# Side-chain changes in a minibinder against protease synthase and sporulation protein PAI 2

The target, bacterial PAI 2: MYIPKHFEEPDVSVLHALIRSHPLGTWVVPTREGLVVNHVPFLIDATRGEYGTLIGHVARANPVWKSFTMESACVVIFQGPQTYITPSWYPTKQTHGKAVPTWNYAVVHAHGTALSVDESGWLLKHVTELSDLHESERAIPWSVSDAPPDYIDNMLKAIIGIEIPISTLVGKWKMSQNRPQSDQWGTITGLHERGDSNSRQVATLIAQHLKKED

The starting binder, 64 residues long: GKKKLTKKEKKALELINWMENSVKQRKKNGILDKKIVLDLMPIFKDLMGEKSQKIMKRRIMKAM

This is the structural model for those sequences.
């Protein structure tokens, strides 16, 4: 991924936070027949390795876990908040017109070597942790114990676990840091006037970077 | 004598001046949305110290 210095996010804890808030990763695996791409919700275990380990699963019928070797290099892409930025929000456009449209976005790439896990205890623990995490905000959370045990056992037979120890973790936060502060203020205002969820999340990220510059 | 404003205080005044002018222009053009301005105030106040926050609140509320 090309990352100009202005947009580099080196803080691993910030990168992990994006993974946790946007956990449906785009998983790209090179094979002899080309790239195989799947979309998988990942958990991140920050305690396993310098950059952590991604934990997920795929359907057993998905050939991806049969196509890669135990040491196949892969990348998982986590796409955070993103939106189009109009130069009409920039005060400097009104002054000298030197502004063009762009996209603001936050993204994380996790590189590693995938390992398959075919062990029912591990699989049960993983799906329990995954569902418990995403149910935690609900007033009445669903849990694995709400389903019949024999139904759960049959579902576990239909999946394969995936672990990806992260060898390289990089992040790009393209959030108008290369613009004068007045253009960033104008952009935050415009994003709030537009008002959709992506716009408000991008505005929050721009404001966070402005705070760090003080 | 007059004390020099810190770099942070100067930037806060620039932001307050910009926001005040932005609100006045939107009001003049009939497109001011007071709910948006109120939503923006906590975001911009987080970029400045308490003295500047009080100045911003007073000037922006008056401009609306």
């Amino acid at each position: 991924m090309y990352i100009p210095k202005h947009f580099e996010e080196p803080d691993v804890s910030v990168l992990h936070a994006l993974i946790r808030s946007h956990p449906l990763g785009t998983w790209v695996v090179p094979t002899r027949e080309g790239l195989v791409v799947n979309h998988v919700p990942f958990l991140i275990d920050a305690t396993r390795g310098e950059y952590g380990t991604l934990i997920g699963h795929v359907a057993r019928a998905n050939p991806v876990w049969k196509s890669f070797t135990m040491e196949s290099a892969c990348v998982v892409i986590f796409q955070g908040p993103q939106t189009y930025i109009t130069p009409s929000w920039y005060p400097t456009k009104q002054t000298h017109g030197k502004a063009v449209p762009t996209w603001n976005y936050a993204v994380v790439h996790a590189h590693g070597t995938a390992l398959s896990v075919d062990e029912s205890g591990w699989l049960l623990k993983h799906v329990t942790e995954l569902s418990d995490l995403h149910e935690s905000e609900r007033a009445i959370p669903w849990s694995v114990s709400d389903a019949p045990p024999d139904y759960i056992d049959n579902m576990l037979k239909a999946i394969i676990g995936i672990e990806i120890p992260i060898s390289t973790l990089v992040g790009k936060w393209k959030m108008s840091q290369n613009r004068p502060q007045s253009d960033q203020w104008g952009t935050i205002t415009g994003l709030h006037e537009r008002g959709d969820s992506n716009s408000r999340q991008v505005a929050t990220l721009i404001a966070q970077h402005l705070k760090k510059e003080d | 004598g007059k004390k020099k404003l810190t770099k942070k205080e100067k930037k806060a005044l620039e932001l307050i001046n910009w926001m005040e002018n932005s609100v006045k222009q939107r009001k003049k053009n009939g497109i001011l949305d007071k709910k948006i301005v109120l939503d923006l105030m906590p975001i911009f106040k987080d970029l400045m110290g308490e003295k500047s926050q009080k100045i911003m609140k007073r000037r922006i509320m008056k401009a609306m």

The site is mostly helical. Binder helix 1 gathers around target Trp185, while helix 2 runs across target Ile188, Thr189 and His192 to Leu210. Target Glu193, Arg200 and Lys211 supply salt bridges. Every residue numbered above 64 belongs to the target.

All structures and binding outcomes here are computed, with nothing measured at the bench. Each design modifies the baseline, meaning the best binder so far.

## Design 1: glutamate 14 to alanine, isoleucine 43 to leucine

Binder Glu14 rests against target Trp185, and Ile43 against His192. The model suggests that alanine and leucine here leave affinity far lower than before.

No reliable placement emerges. Shortening residue 14 may uncover the tryptophan, or leucine's different branching may fit the histidine poorly.

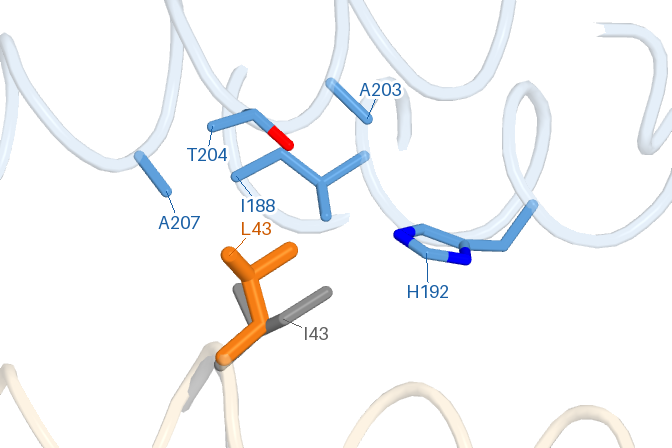
Isoleucine 43 to leucine near target Ile188, His192 and Ala207, with the old side chain gray, the new one orange and target residues blue. In every panel, a dashed line is a polar contact in that particular model; the description keeps to bonds found in a majority of the models.

## Design 2: arginine 26 to alanine, leucine 40 to isoleucine

Binder Arg26 pairs with target Glu193, while Leu40 nestles among Ile188, Thr189 and His192. Should the binder carry both changes, its affinity is expected to fall sharply.

The docking becomes uncertain. Alanine cannot keep the salt bridge, and isoleucine may crowd its neighbours by branching nearer the backbone.

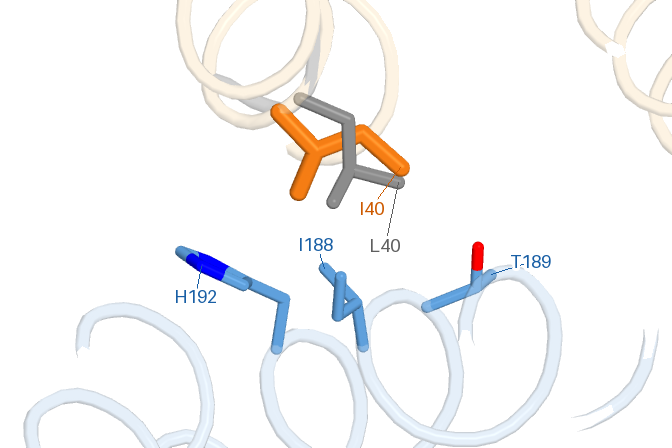
Leucine 40 to isoleucine, overlaid on the baseline's pose, with target Ile188, Thr189 and His192.

## Design 3: leucine 40 to serine, leucine 47 to asparagine

Binder Leu40 covers the patch around target Ile188, and Leu47 meets Leu210 and Lys211. In the prediction, this variant looks like a much worse binder than the baseline.

It finds no convincing position, plausibly because polar groups replace two hydrophobic supports.

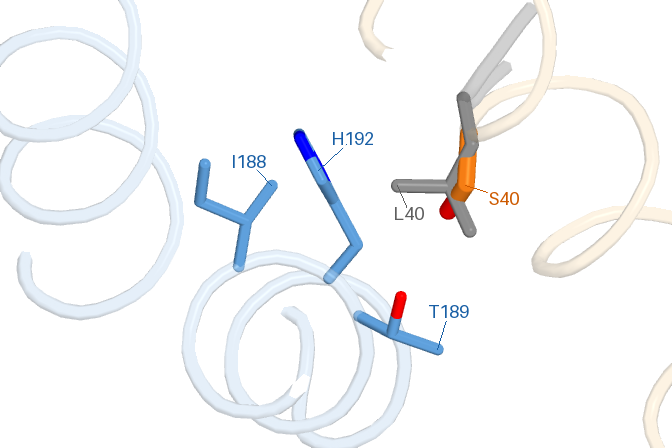
Leucine 40 to serine beside target Ile188, Thr189 and His192.

## Design 4: leucine 15 to phenylalanine, aspartate 46 to asparagine

Binder Leu15 touches target Trp185, and Asp46 forms a salt bridge with Lys211. The computed verdict on this pair: it binds far worse.

Its contacts are unresolved. Asparagine gives up the charge, and phenylalanine may be too bulky beside Trp185.

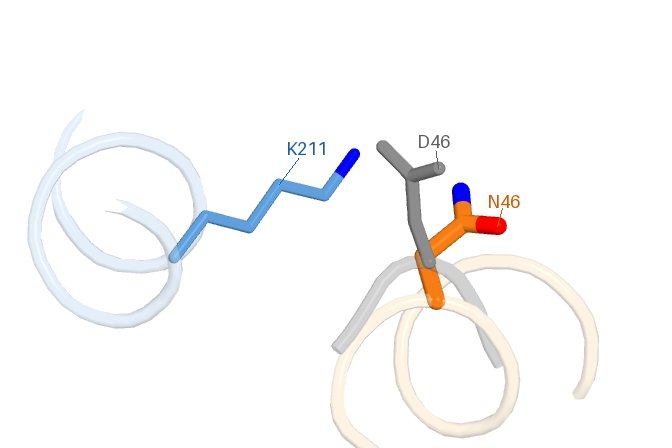
Aspartate 46 to asparagine beside target Lys211.

## Design 5: tryptophan 18 to arginine, arginine 26 to lysine

Binder Trp18 lies over target Pro91, Trp185 and Gly186, while Arg26 reaches Glu193. Modelling suggests that these changes leave affinity greatly reduced.

No dependable complex results. Arginine probably suits the nonpolar patch poorly, though lysine's shorter reach could also matter.

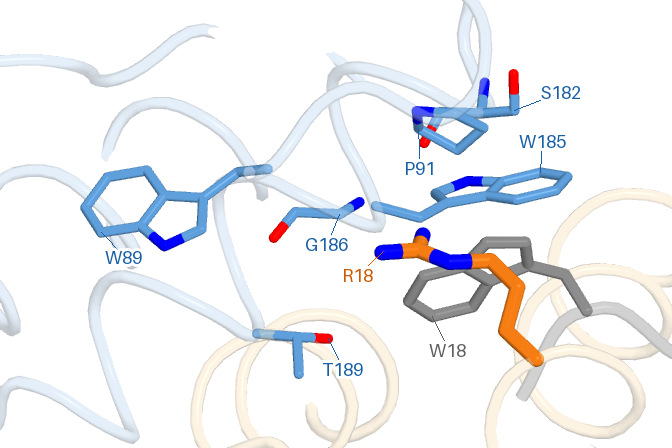
Tryptophan 18 to arginine, overlaid on the baseline's pose, with target Pro91, Trp185 and Gly186.

## Design 6: arginine 26 to glutamine, leucine 47 to phenylalanine

Binder Arg26 offsets the charge of target Glu193, and Leu47 leans on Leu210 and Lys211. With glutamine and phenylalanine there, affinity is predicted to drop steeply.

The binder's position is unclear. A lost charge pair, an oversized ring or both could be responsible.

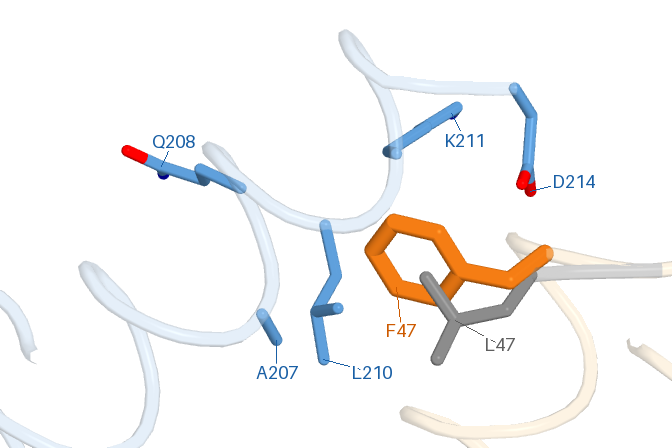
Leucine 47 to phenylalanine, overlaid on the baseline's pose, with target Ala207, Leu210 and Lys211.

## Design 7: aspartate 39 to leucine, isoleucine 43 to glutamine

Binder Asp39 bridges to target Arg200, and Ile43 contacts His192. As modelled, the variant looks far weaker than the baseline.

It has no trustworthy fit. Polarity may be misplaced twice, with a hydrocarbon facing the arginine and an amide replacing nonpolar packing.

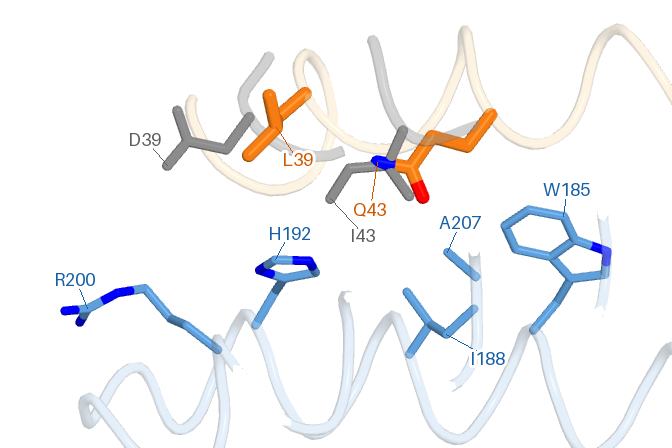
Aspartate 39 to leucine and isoleucine 43 to glutamine near target His192 and Arg200.

## Design 8: glutamate 14 to aspartate, phenylalanine 44 to proline

Binder Glu14 and Phe44 both touch target Trp185, and Phe44 also meets Ile188. The prediction here: much poorer binding.

The model cannot settle on an arrangement. Proline removes the aromatic ring and probably distorts helix 2, while aspartate shortens the reach of residue 14.

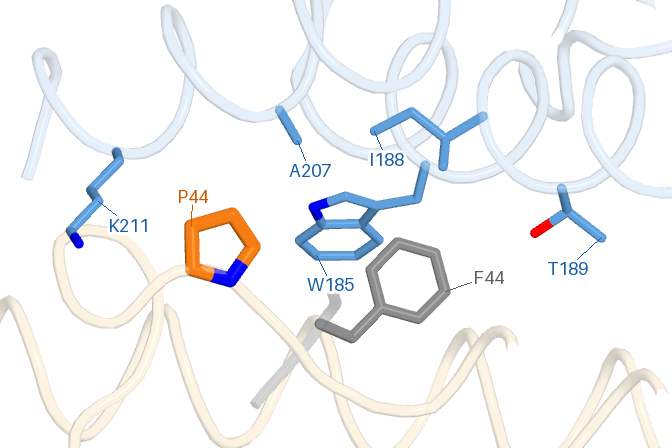
Phenylalanine 44 to proline, overlaid on the baseline's pose, with target Trp185 and Ile188.

## Design 9: glutamate 14 to tyrosine, phenylalanine 44 to tryptophan

The same two binder neighbours of target Trp185 now grow larger. The model suggests that this leaves affinity lower than before.

The placement is again doubtful, perhaps because the bigger rings lack room. The starting binder remains the baseline.

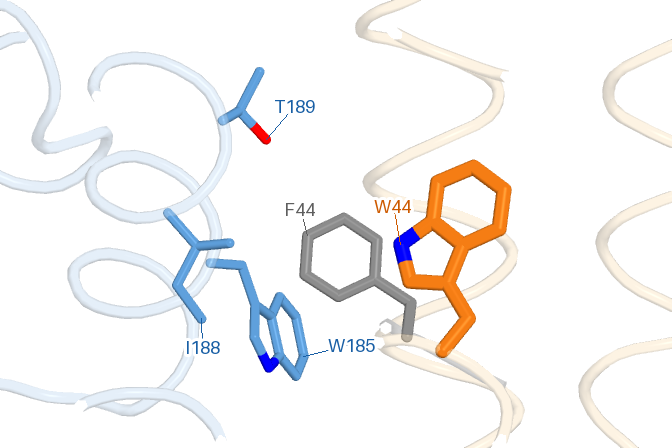
Phenylalanine 44 to tryptophan, overlaid on the baseline's pose, with target Trp185, Ile188 and Thr189.

## Design 10: serine 22 to tyrosine, aspartate 39 to glutamate

Binder Ser22, in helix 1, has no consistent target partner, while Asp39 pairs with Arg200. Should the binder carry both longer side chains, its affinity is expected to rise greatly.

Tyr22 lies against target Thr189 and Glu193, hydrogen bonding to the latter. Glu39 keeps the salt bridge and adds a hydrogen bond to His192, although binder Trp18 loses touch with Pro91. Extra reach at either position may explain the gain. Both changes enter the baseline.

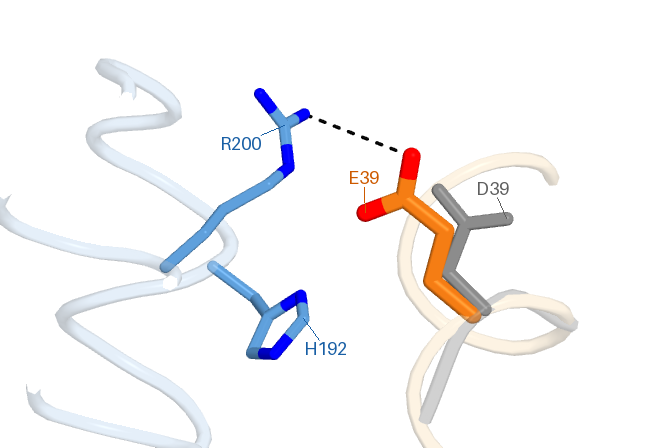
Aspartate 39 to glutamate beside target His192 and Arg200.

## Design 11: lysine 8 to arginine, lysine 11 to arginine

In binder helix 1, Lys8 makes no lasting contact and Lys11 only grazes target Gln181 and Trp185. In the model, the double arginine variant looks neither better nor worse than the baseline.

Both arginines form salt bridges with target Asp214, and Arg11 rests on Gln181. Charge pairs with a probably mobile chain end may be worth little. This design is set aside.

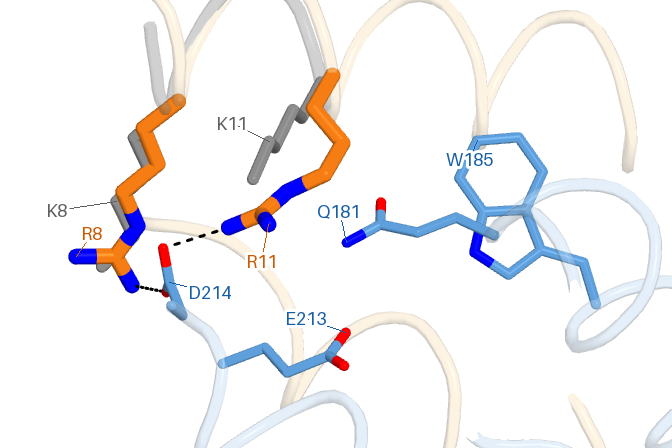
Lysines 8 and 11 to arginine near target Gln181, Trp185 and Asp214.

## Design 12: tryptophan 18 to isoleucine, tyrosine 22 to lysine

Binder Trp18 now covers target Trp185, Gly186 and Thr189, with Tyr22 on Thr189 and Glu193. The computed result of replacing both: far weaker binding.

No clear binding mode remains. Lysine could in principle pair with Glu193, but losing two broad rings likely outweighs that.

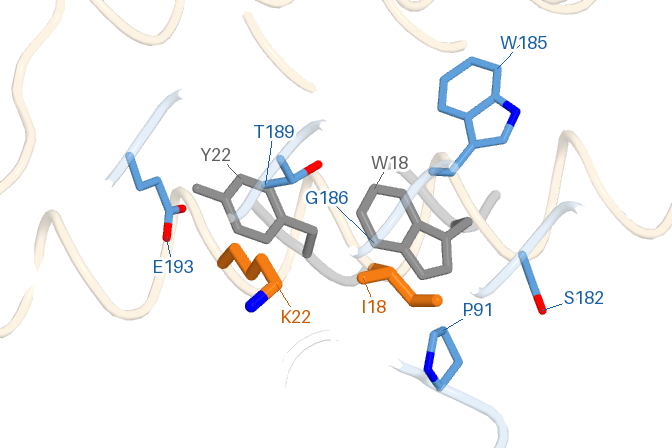
Tryptophan 18 to isoleucine and tyrosine 22 to lysine near target Trp185, Thr189 and Glu193.

## Design 13: lysine 11 to arginine, tryptophan 18 to phenylalanine

Binder Lys11 brushes target Gln181 and Trp185, while Trp18 spans Trp185, Gly186 and Thr189. The model suggests that arginine and phenylalanine leave affinity higher than before.

Arg11 contacts target Gln181, hydrogen bonds to the Leu210 backbone and pairs with Asp214. Phe18 keeps the tryptophan's partners and recovers Pro91, and binder Phe44 gains Thr189. Design 11 hints that the smaller ring matters, perhaps by seating better, but neither change is tested alone. Both carry forward.

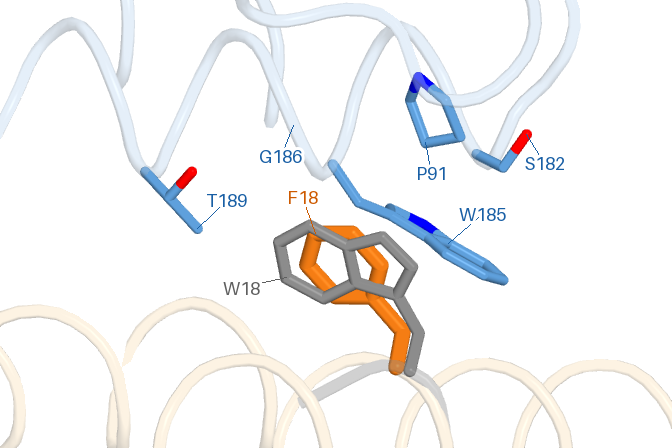
Tryptophan 18 to phenylalanine among target Pro91, Trp185, Gly186 and Thr189.

## Design 14: arginine 11 to tyrosine, tyrosine 22 to histidine

Binder Arg11 links target Gln181, Leu210 and Asp214, while Tyr22 engages Thr189 and Glu193. With both replaced, affinity is predicted to fall a long way.

Tyr11 retains only Gln181. His22 keeps Thr189 and the hydrogen bond to Glu193, but no longer packs against that glutamate. Binder Met19, Leu40 and Leu47 pick up Trp185 as Glu14 leaves it, and Leu40 and Phe44 lose Ile188. Weaker anchoring may let the interface slip.

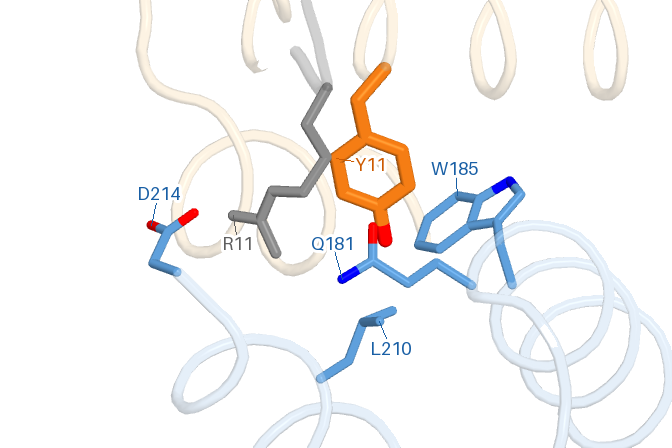
Arginine 11 to tyrosine near target Gln181, Leu210 and Asp214.

## Design 15: tyrosine 22 to alanine, leucine 47 to methionine

Binder Tyr22 sits on target Thr189 and Glu193, and Leu47 on Leu210 and Lys211. The modelled variant looks like a far worse binder than the baseline.

Ala22 holds no stable contact, and Met47 trades Lys211 for Ala207. Binder Arg26 adds packing against Glu193, but Phe18 and Phe44 both lose Thr189. The tyrosine may help seat these rings, though methionine could share the blame.

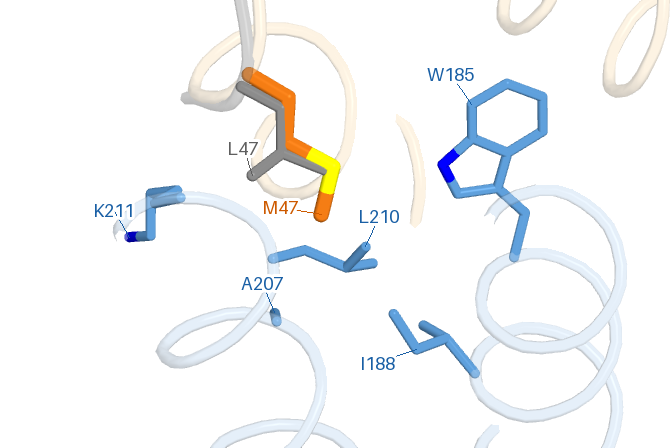
Leucine 47 to methionine near target Ala207, Leu210 and Lys211.

## The resulting binder

Design 13 is best overall, with predicted binding far above the start. It carries lysine 11 to arginine, tryptophan 18 to phenylalanine, serine 22 to tyrosine and aspartate 39 to glutamate.

Its sequence: GKKKLTKKEKRALELINFMENYVKQRKKNGILDKKIVLELMPIFKDLMGEKSQKIMKRRIMKAM

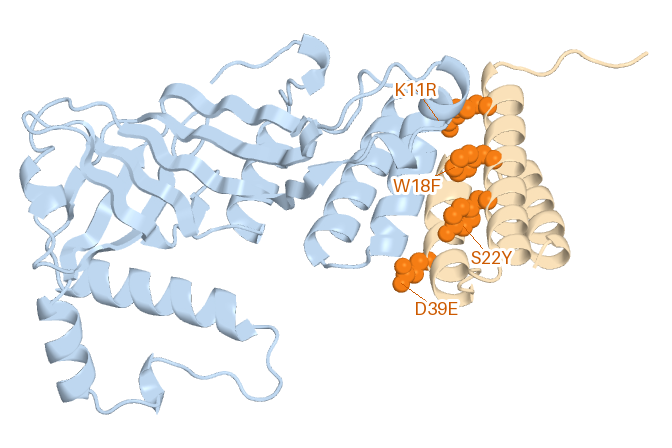
The final complex, with the target pale blue, the binder pale orange and side chains differing from the start as orange spheres.

## What this target wants

Because changes come in pairs, single-position preferences are inferences. The predictions favor a largely nonpolar face over target Trp185, Ile188, Thr189 and His192, extending to Leu210: binder phenylalanines at 18 and 44, leucines at 15, 40 and 47, and isoleucines at 36 (never varied) and 43. Glu14 flanks Trp185, and Tyr22 offers Glu193 both a ring and a hydrogen bond.

Around that face they favor complementary charges, with binder Arg11, Arg26, Glu39 and Asp46 meeting target Asp214, Glu193, Arg200 and Lys211 respectively. They disfavor neutralizing those charges, losing the rings at 18 and 22, and putting polar residues or proline into the hydrophobic face of helix 2. Extra bulk at 14, 15, 44 or 47 deserves caution, as does even swapping leucine and isoleucine at 40 or 43.